Designing a nanobody against an archaeal RelE/ParE family toxin

This site on a type II toxin-antitoxin system toxin mixes acidic side chains, hydrophobic patches and a strand with its own backbone hydrogen-bonding groups. A binder must cover the greasy parts without leaving the polar ones unsatisfied. All structures and binding changes here are predictions, not measurements.

Target: MNKPCEVQFVNEKVQKTYEELEEKPLKDQLEKALGDIEENPFCGIQIPKRLIPKDYIKKHGISNVWKYNLPGAWRLIYSIRGGEAIIITIILDWMDHKTYEKKFKY

Starting nanobody: QVQLVESGGGLVRPGGSLRLSCAASGSIFRFFSNGWYRQAPGKQRELVARISNFGKIYYADSVKGRFTISRDNAKNAVYLQMNSLKPEDTAVYYCNADRLYVDGDSYWGQGTQVTVSS

Computed backbone of the complex, before any changes:
Amino acid sequence: MNKPCEVQFVNEKVQKTYEELEEKPLKDQLEKALGDIEENPFCGIQIPKRLIPKDYIKKHGISNVWKYNLPGAWRLIYSIRGGEAIIITIILDWMDHKTYEKKFKY
Amino acid sequence: QVQLVESGGGLVRPGGSLRLSCAASGSIFRFFSNGWYRQAPGKQRELVARISNFGKIYYADSVKGRFTISRDNAKNAVYLQMNSLKPEDTAVYYCNADRLYVDGDSYWGQGTQVTVSS
């Protein structure tokens, strides 16, 4: 049996923010990204552990962080959690370039 | 805090149909992924069908084309339509809801027995 591969949001706040987003360019871009990630969780770029804030990892209890590049230098940030039965891609946040560089200490 | 209640199990002849229902408490189920699992005596629990919070659907190979999972957000309910039932489908069927955010935020119903027998 092939493992299912799903996208889930890290918490209710992030999911509600996505669902209530009305800005069409960003919403459409995020919708495409979520679809791509659901089809292939590895379609993004893994962020090296040394660049990920420890607090960010601790806050969500995750071991890896990936980025999916969006138009306009935005980034969708996610994590991959594998298991015996299912692969889950956890959507953490999305942000513009400036915010991304600040959080990931470039 | 989420309670899941399954119904619709029973005894049915081979080739018959059953529809399982799973009612969830509250109106927060749209933040969950939902699944149906089954466990036959002496076997490990196995995934039967799953529907993501985005509506993507997965079926185990053994049930593809015979079983259909669906979800009604307005009624806080998840369903499993089981057609062309076989003796091999005999098991306790469990409804599951997984919240996206928190380890241990996985909820299970009590199970409903499905028996396919002549």

Numbering is sequential along each chain. Each mutant is built on the current lead, the best design so far, and compared with it. Edited residues are the binder's, and the residues they contact are the target's.

Problem. Binder Tyr58, in CDR2, rests on target Pro4. Does tyrosine 58 to leucine improve predicted binding?

Solution. No, it is about the same, and the lead stands. The pose shifts, but leucine still covers Pro4, suggesting that this contact needs no aromatic ring.

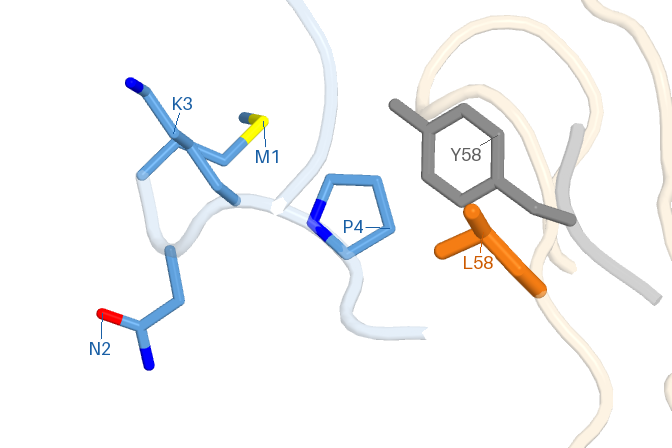
Tyrosine 58 to leucine near target Lys3 and Pro4, with the old side chain gray, the new one orange and target residues blue. Each close-up shows one of several predicted models, with close polar atoms joined by dashes; the description keeps to bonds found in a majority of the models.

Problem. Leu100, in CDR3, lies against target Gln8 and Phe9. How is binding affected by leucine 100 to alanine?

Solution. Positively, by prediction, and this becomes the current lead. The pose shifts, and Ala100 forms a backbone-to-backbone hydrogen bond with Phe9. A shorter side chain probably lets the loop approach the strand. Binder Ser52 also gains a hydrogen bond to target Glu38, while binder Arg30 loses its salt bridge to Glu19.

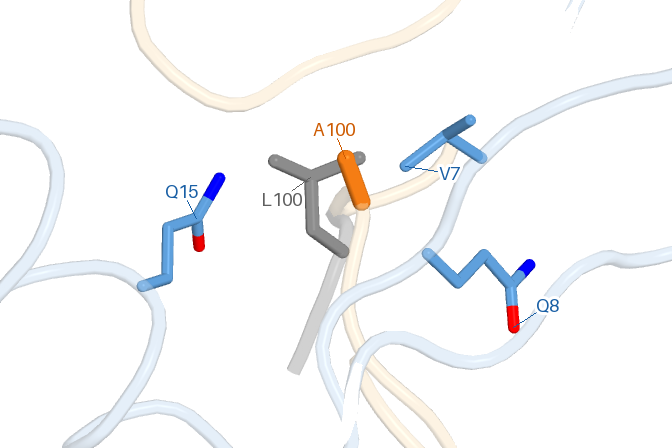
Leucine 100 to alanine near target Val7, Gln8 and Gln15, with the old binder laid onto the new pose.

Problem. Asn53 grazes target Gln15, Lys56 hydrogen-bonds to the Glu38 backbone and pairs with Glu39, and Val102 touches Val10 and Ile90 while bonding to the Phe9 backbone. Would you keep asparagine 53 to alanine, lysine 56 to asparagine and valine 102 to isoleucine together?

Solution. Keep them; predicted binding improves, and all three enter the lead. Ala53 makes no steady contact, Asn56 gives up the salt bridge but bonds to the Cys5 backbone, and Ile102 adds contact with Gln8. Fuller packing may help, but no single edit can be credited.

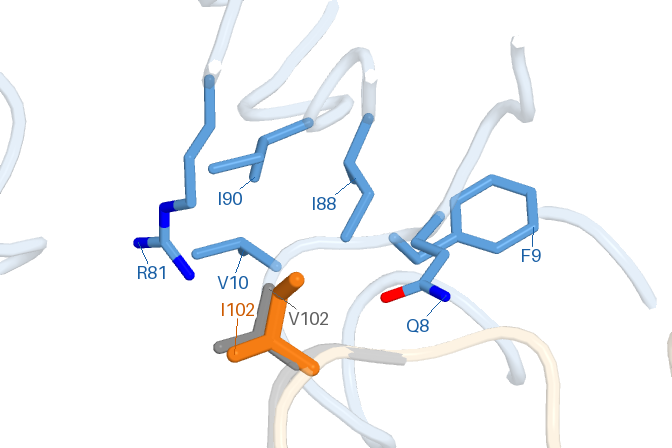
Valine 102 to isoleucine near target Gln8, Phe9, Val10 and Ile90.

Problem. Tyr101, in CDR3, touches target Phe9, Asn11, Glu12 and Gln15. Should tyrosine 101 to phenylalanine count as a gain of binding?

Solution. No, it is predicted to be neutral, and tyrosine stays. Only the Gln15 contact goes, so the ring seems to matter more than the hydroxyl.

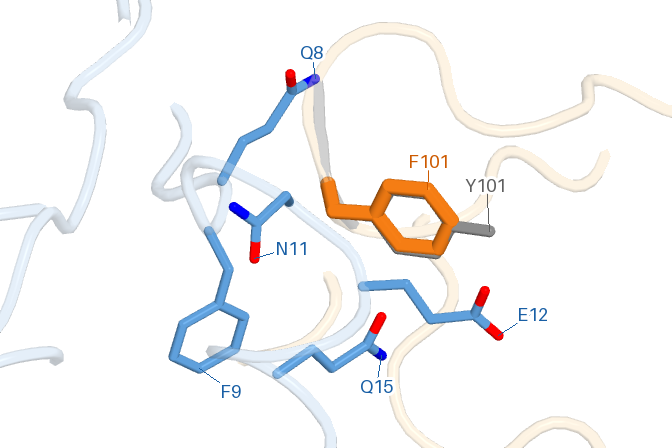
Tyrosine 101 to phenylalanine near target Phe9, Asn11, Glu12 and Gln15.

Problem. Asn56, in CDR2, bonds to the target's Cys5 backbone and leans on Glu38. Consider asparagine 56 to aspartate. Does it raise, lower or preserve binding?

Solution. It sharply lowers predicted binding and is dropped. No reliable pose emerges. Aspartate likely fails because it brings negative charge beside Glu38 and cannot donate a side-chain hydrogen bond.

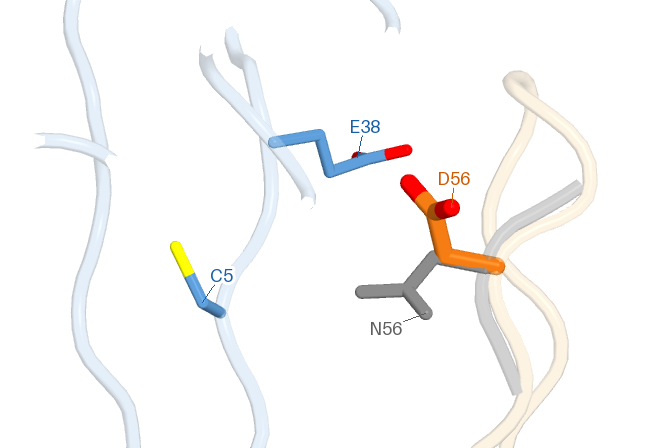
Asparagine 56 to aspartate, laid onto the earlier pose near target Cys5 and Glu38.

Problem. Ser52, in CDR2, touches target Glu6 and hydrogen-bonds to Glu38. Is there any benefit from serine 52 to tyrosine?

Solution. None; it is a predicted liability, so serine stays. Tyrosine touches both glutamates, but binder Ser33 and Arg50 lose their bonds to Glu6, and Asn56 its bond to Cys5. Despite new backbone bonds to Glu38, the ring appears to crowd its neighbors.

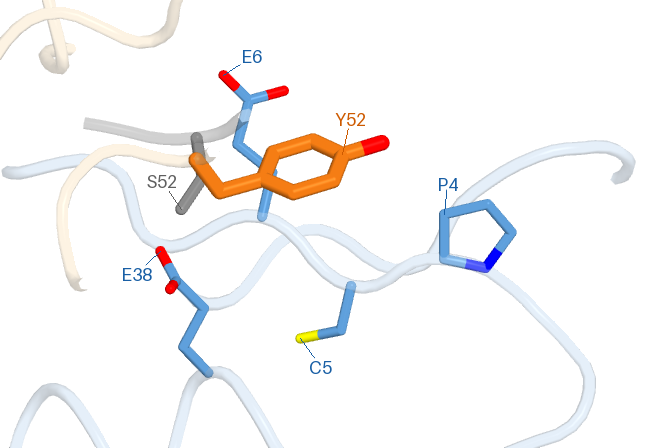
Serine 52 to tyrosine near target Cys5, Glu6 and Glu38.

Problem. Phe54 contacts target Val7, Phe9, Leu34 and Glu38, Tyr101 spans Phe9 to Gln15, and Ile102 covers Gln8, Val10 and Ile90. Do phenylalanine 54 to methionine, tyrosine 101 to lysine and isoleucine 102 to methionine together improve binding?

Solution. No, they give a large predicted regression and are discarded. The mutant has no trustworthy pose. Replacing two rings and a branched side chain with flexible ones may loosen the fit, though the blame cannot be divided.

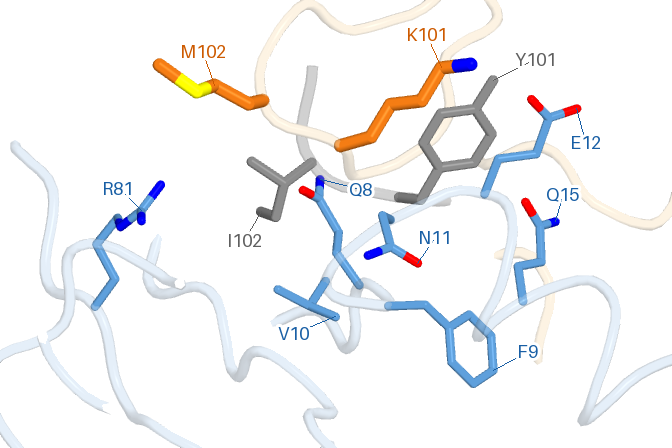
Isoleucine 102 to methionine and tyrosine 101 to lysine, laid onto the earlier pose near target Gln8, Phe9, Val10 and Glu12.

Problem. Phe31, in CDR1, lies on target helix residues Gln15, Tyr18 and Glu19, and Tyr58 covers Pro4. How is binding affected by phenylalanine 31 to aspartate with tyrosine 58 to histidine?

Solution. Negatively, in the prediction, and neither is kept. His58 still covers Pro4. Asp31 gains a backbone hydrogen bond to Gln15 but leaves Tyr18 and sits close to Glu19, making charge repulsion a plausible cause.

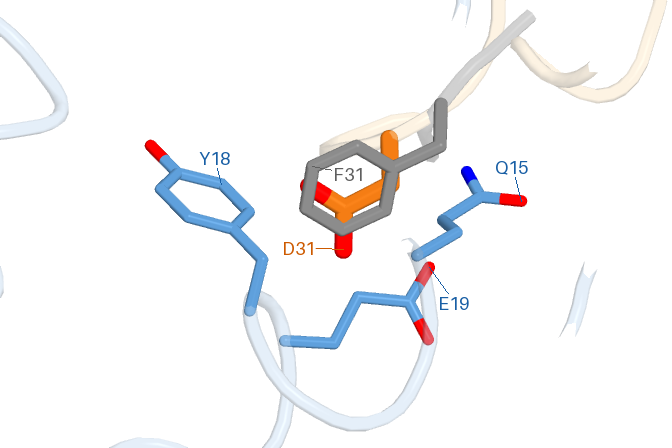
Phenylalanine 31 to aspartate near target Gln15, Tyr18 and Glu19.

Problem. Ser33, in CDR1, hydrogen-bonds to target Glu6, Gly55 brushes Glu38, and Asn56 bonds to Cys5. Would you keep serine 33 to phenylalanine, glycine 55 to phenylalanine and asparagine 56 to serine together?

Solution. Drop them; predicted binding suffers badly. Phe33 spreads over Glu6, Val7 and Gln8 without the hydrogen bond, Phe55 finds no steady partner, and Ser56 bonds to Glu38. Binder Phe54 loses target Phe9, hinting that the added bulk disturbs the fit.

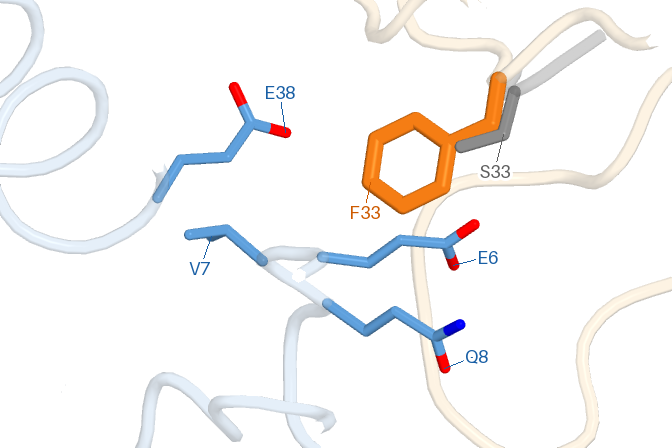
Serine 33 to phenylalanine near target Glu6, Val7 and Gln8.

Problem. Phe54, in CDR2, bridges target strand residues Val7 and Phe9 and helix residues Leu34 and Glu38. Should phenylalanine 54 to isoleucine count as a gain of binding?

Solution. No, it loses predicted binding, and phenylalanine stays. Isoleucine reaches only Phe9 and Leu34, apparently too small to fill the patch.

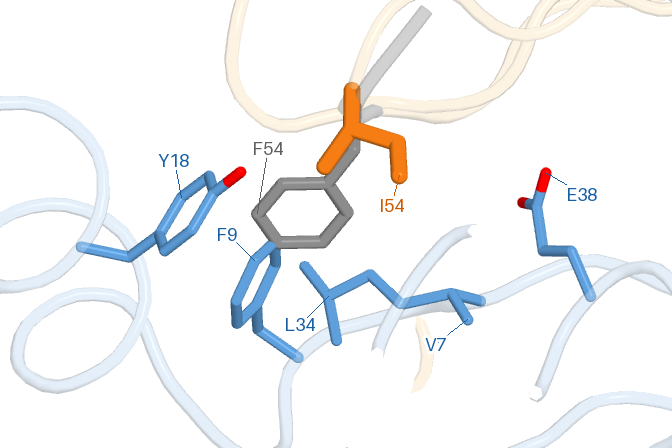
Phenylalanine 54 to isoleucine near target Val7, Phe9, Leu34 and Glu38, with the old binder laid onto the new pose.

Problem. Arg50, in CDR2, forms a salt bridge with target Glu6, and Tyr58 rests on Pro4. Consider arginine 50 to glutamate with tyrosine 58 to asparagine. Is binding raised, lowered or preserved?

Solution. Predicted binding falls steeply, with no dependable pose, and the lead stands. Turning attraction to Glu6 into repulsion is a likely cause, though thinner cover on Pro4 could contribute.

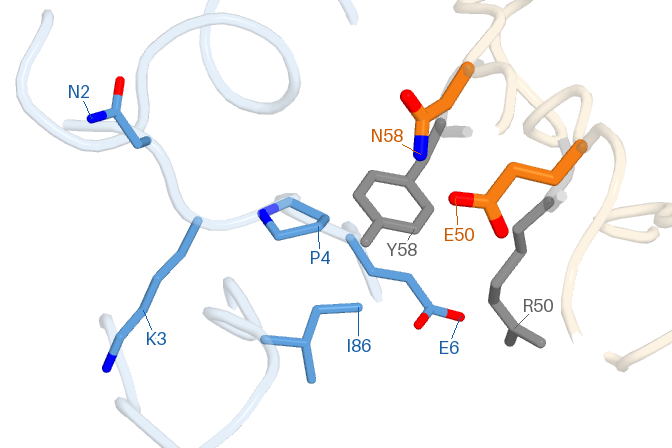
Arginine 50 to glutamate and tyrosine 58 to asparagine near target Pro4, Glu6 and Ile86.

Problem. Ser33 bonds to target Glu6, and Tyr58 covers Pro4. Is there any benefit from serine 33 to threonine with tyrosine 58 to aspartate?

Solution. None; the pair is a large predicted liability and is dropped. Thr33 keeps the hydrogen bond, whereas Asp58 hardly reaches Pro4. A short, charged side chain probably suits proline poorly, though threonine's extra methyl may also cost something.

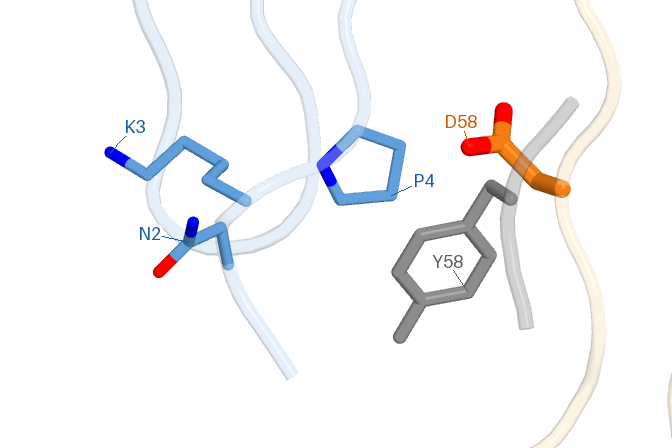
Tyrosine 58 to aspartate near target Asn2, Lys3 and Pro4.

Problem. Arg50 both touches target Glu6 and pairs with its charge. Does arginine 50 to tyrosine improve binding?

Solution. No, it is a severe predicted regression, and arginine stays. No convincing pose is found. Since even a neutral replacement fails, the salt bridge itself appears important.

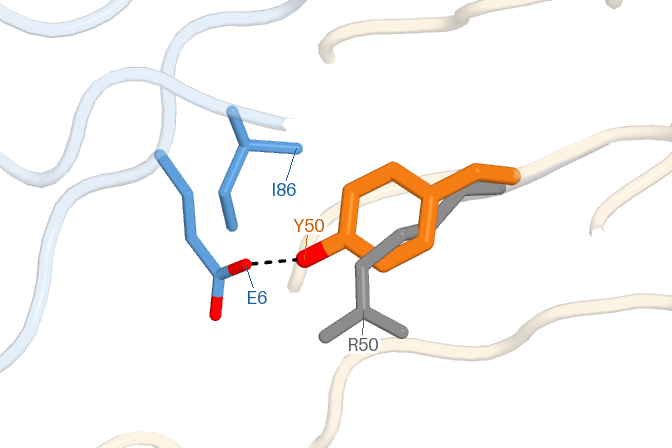
Arginine 50 to tyrosine near target Glu6 and Ile86.

Problem. Asn56 bonds to the target's Cys5 backbone and touches Glu38. How is binding affected by asparagine 56 to serine alone?

Solution. It isn't, really, as modelled, and asparagine stays. Serine bonds to Glu38 instead, so either neutral donor seems to serve. This points to the phenylalanines at 33 and 55 as the trouble in the earlier mutant carrying Ser56.

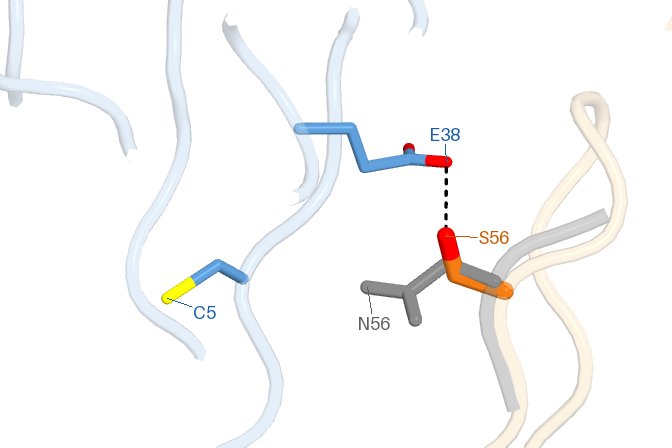
Asparagine 56 to serine near target Cys5 and Glu38.

Problem. Phe31 covers target Gln15, Tyr18 and Glu19, while Ser52 touches Glu6 and bonds to Glu38. Would you keep phenylalanine 31 to leucine with serine 52 to glycine?

Solution. Keep them; predicted binding improves greatly, making this the current lead. Leu31 holds the same helix contacts, and Gly52 only skims the glutamates. Binder Leu47 and Arg50 now reach Pro4, and the Ala53 backbone bonds to Glu38. Less bulk may allow closer seating, but neither edit is tested alone.

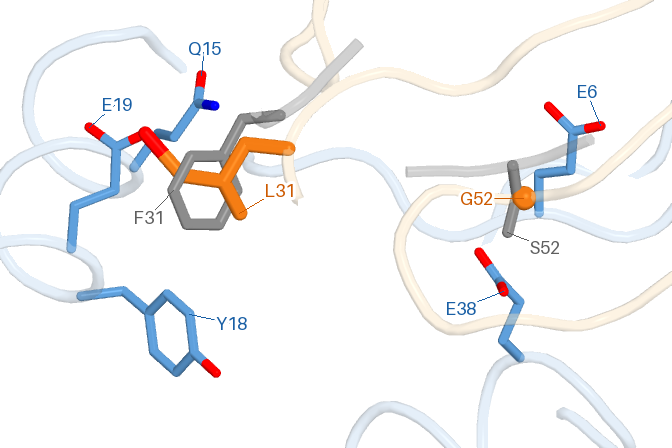
Phenylalanine 31 to leucine and serine 52 to glycine near target Glu6, Tyr18, Glu19 and Glu38.

Problem. Arg30 and Asp105 have no steady target contact, and Ala100 bonds to the Phe9 backbone. Should arginine 30 to serine, alanine 100 to valine and aspartate 105 to glutamate together count as a gain of binding?

Solution. No, predicted binding is about level, and the lead stands. Val100 keeps the backbone bond and adds packing on Phe9, Ser30 grazes Gln15 and Glu19, and Glu105 stays clear. Binder Leu31 and Tyr101 lose contact with Gln15, so small gains and losses may cancel.

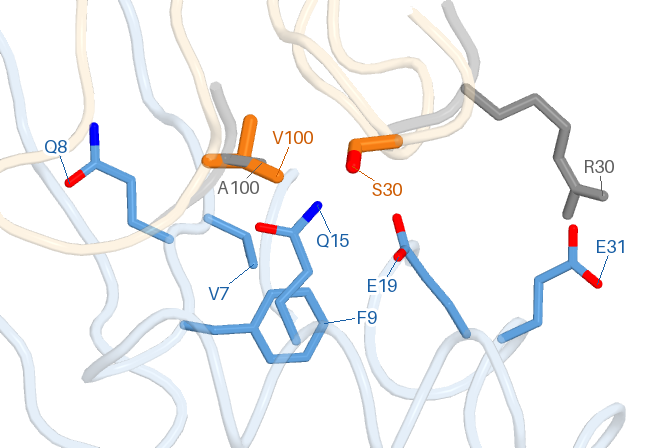
Alanine 100 to valine and arginine 30 to serine near target Gln8, Phe9, Gln15 and Glu19.

Problem. Arg30 has no steady partner, while Phe54 touches target Val7, Phe9, Tyr18, Leu34 and Glu38. Consider arginine 30 to aspartate with phenylalanine 54 to leucine. Is binding raised, lowered or preserved?

Solution. It is greatly lowered in the prediction, and both are dropped. Leu54 retains only Val7 and Leu34, and binder Leu47 and Arg50 leave Pro4. An underfilled patch is the likely reason, though Asp30, without steady contact, also adds negative charge to a binder facing an acidic site.

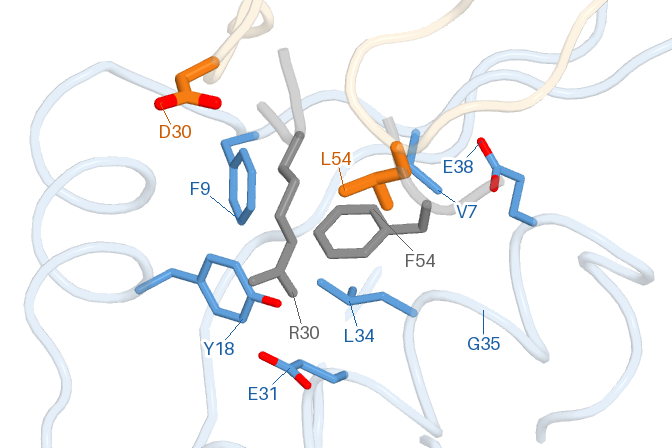
Phenylalanine 54 to leucine and arginine 30 to aspartate near target Val7, Phe9, Tyr18 and Leu34.

The best design carries Leu31, Gly52, Ala53, Asn56, Ala100 and Ile102. It has a confidently modelled interface and is predicted to bind far better than the start.

Final nanobody: QVQLVESGGGLVRPGGSLRLSCAASGSIFRLFSNGWYRQAPGKQRELVARIGAFGNIYYADSVKGRFTISRDNAKNAVYLQMNSLKPEDTAVYYCNADRAYIDGDSYWGQGTQVTVSS

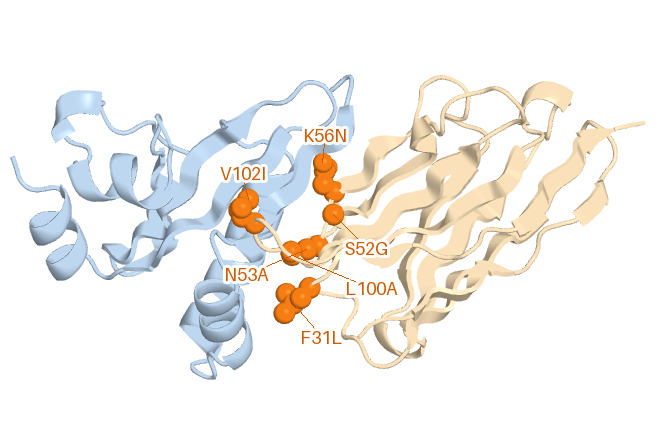
The final complex, with the target pale blue, the binder pale orange and side chains that differ from the start as orange spheres.

The predictions favor a binder with phenylalanine at 54, filling the patch around target Val7, Phe9, Tyr18 and Leu34, and with Arg50 and a small hydroxyl at 33 meeting target Glu6. In CDR3 they favor a compact residue at 100, a ring at 101 and a branched hydrophobe at 102, with backbone bonds to target Phe9. Glycine at 52, paired with leucine at 31 against the target helix, suits a CDR2 whose backbone bonds to Glu38. Position 56 takes a neutral hydrogen-bond donor, and 58 takes tyrosine or leucine over target Pro4. They disfavor acidic side chains facing target Glu6, Glu19 or Glu38, smaller replacements at 54, and bulky rings at 52 or at 33 and 55 together.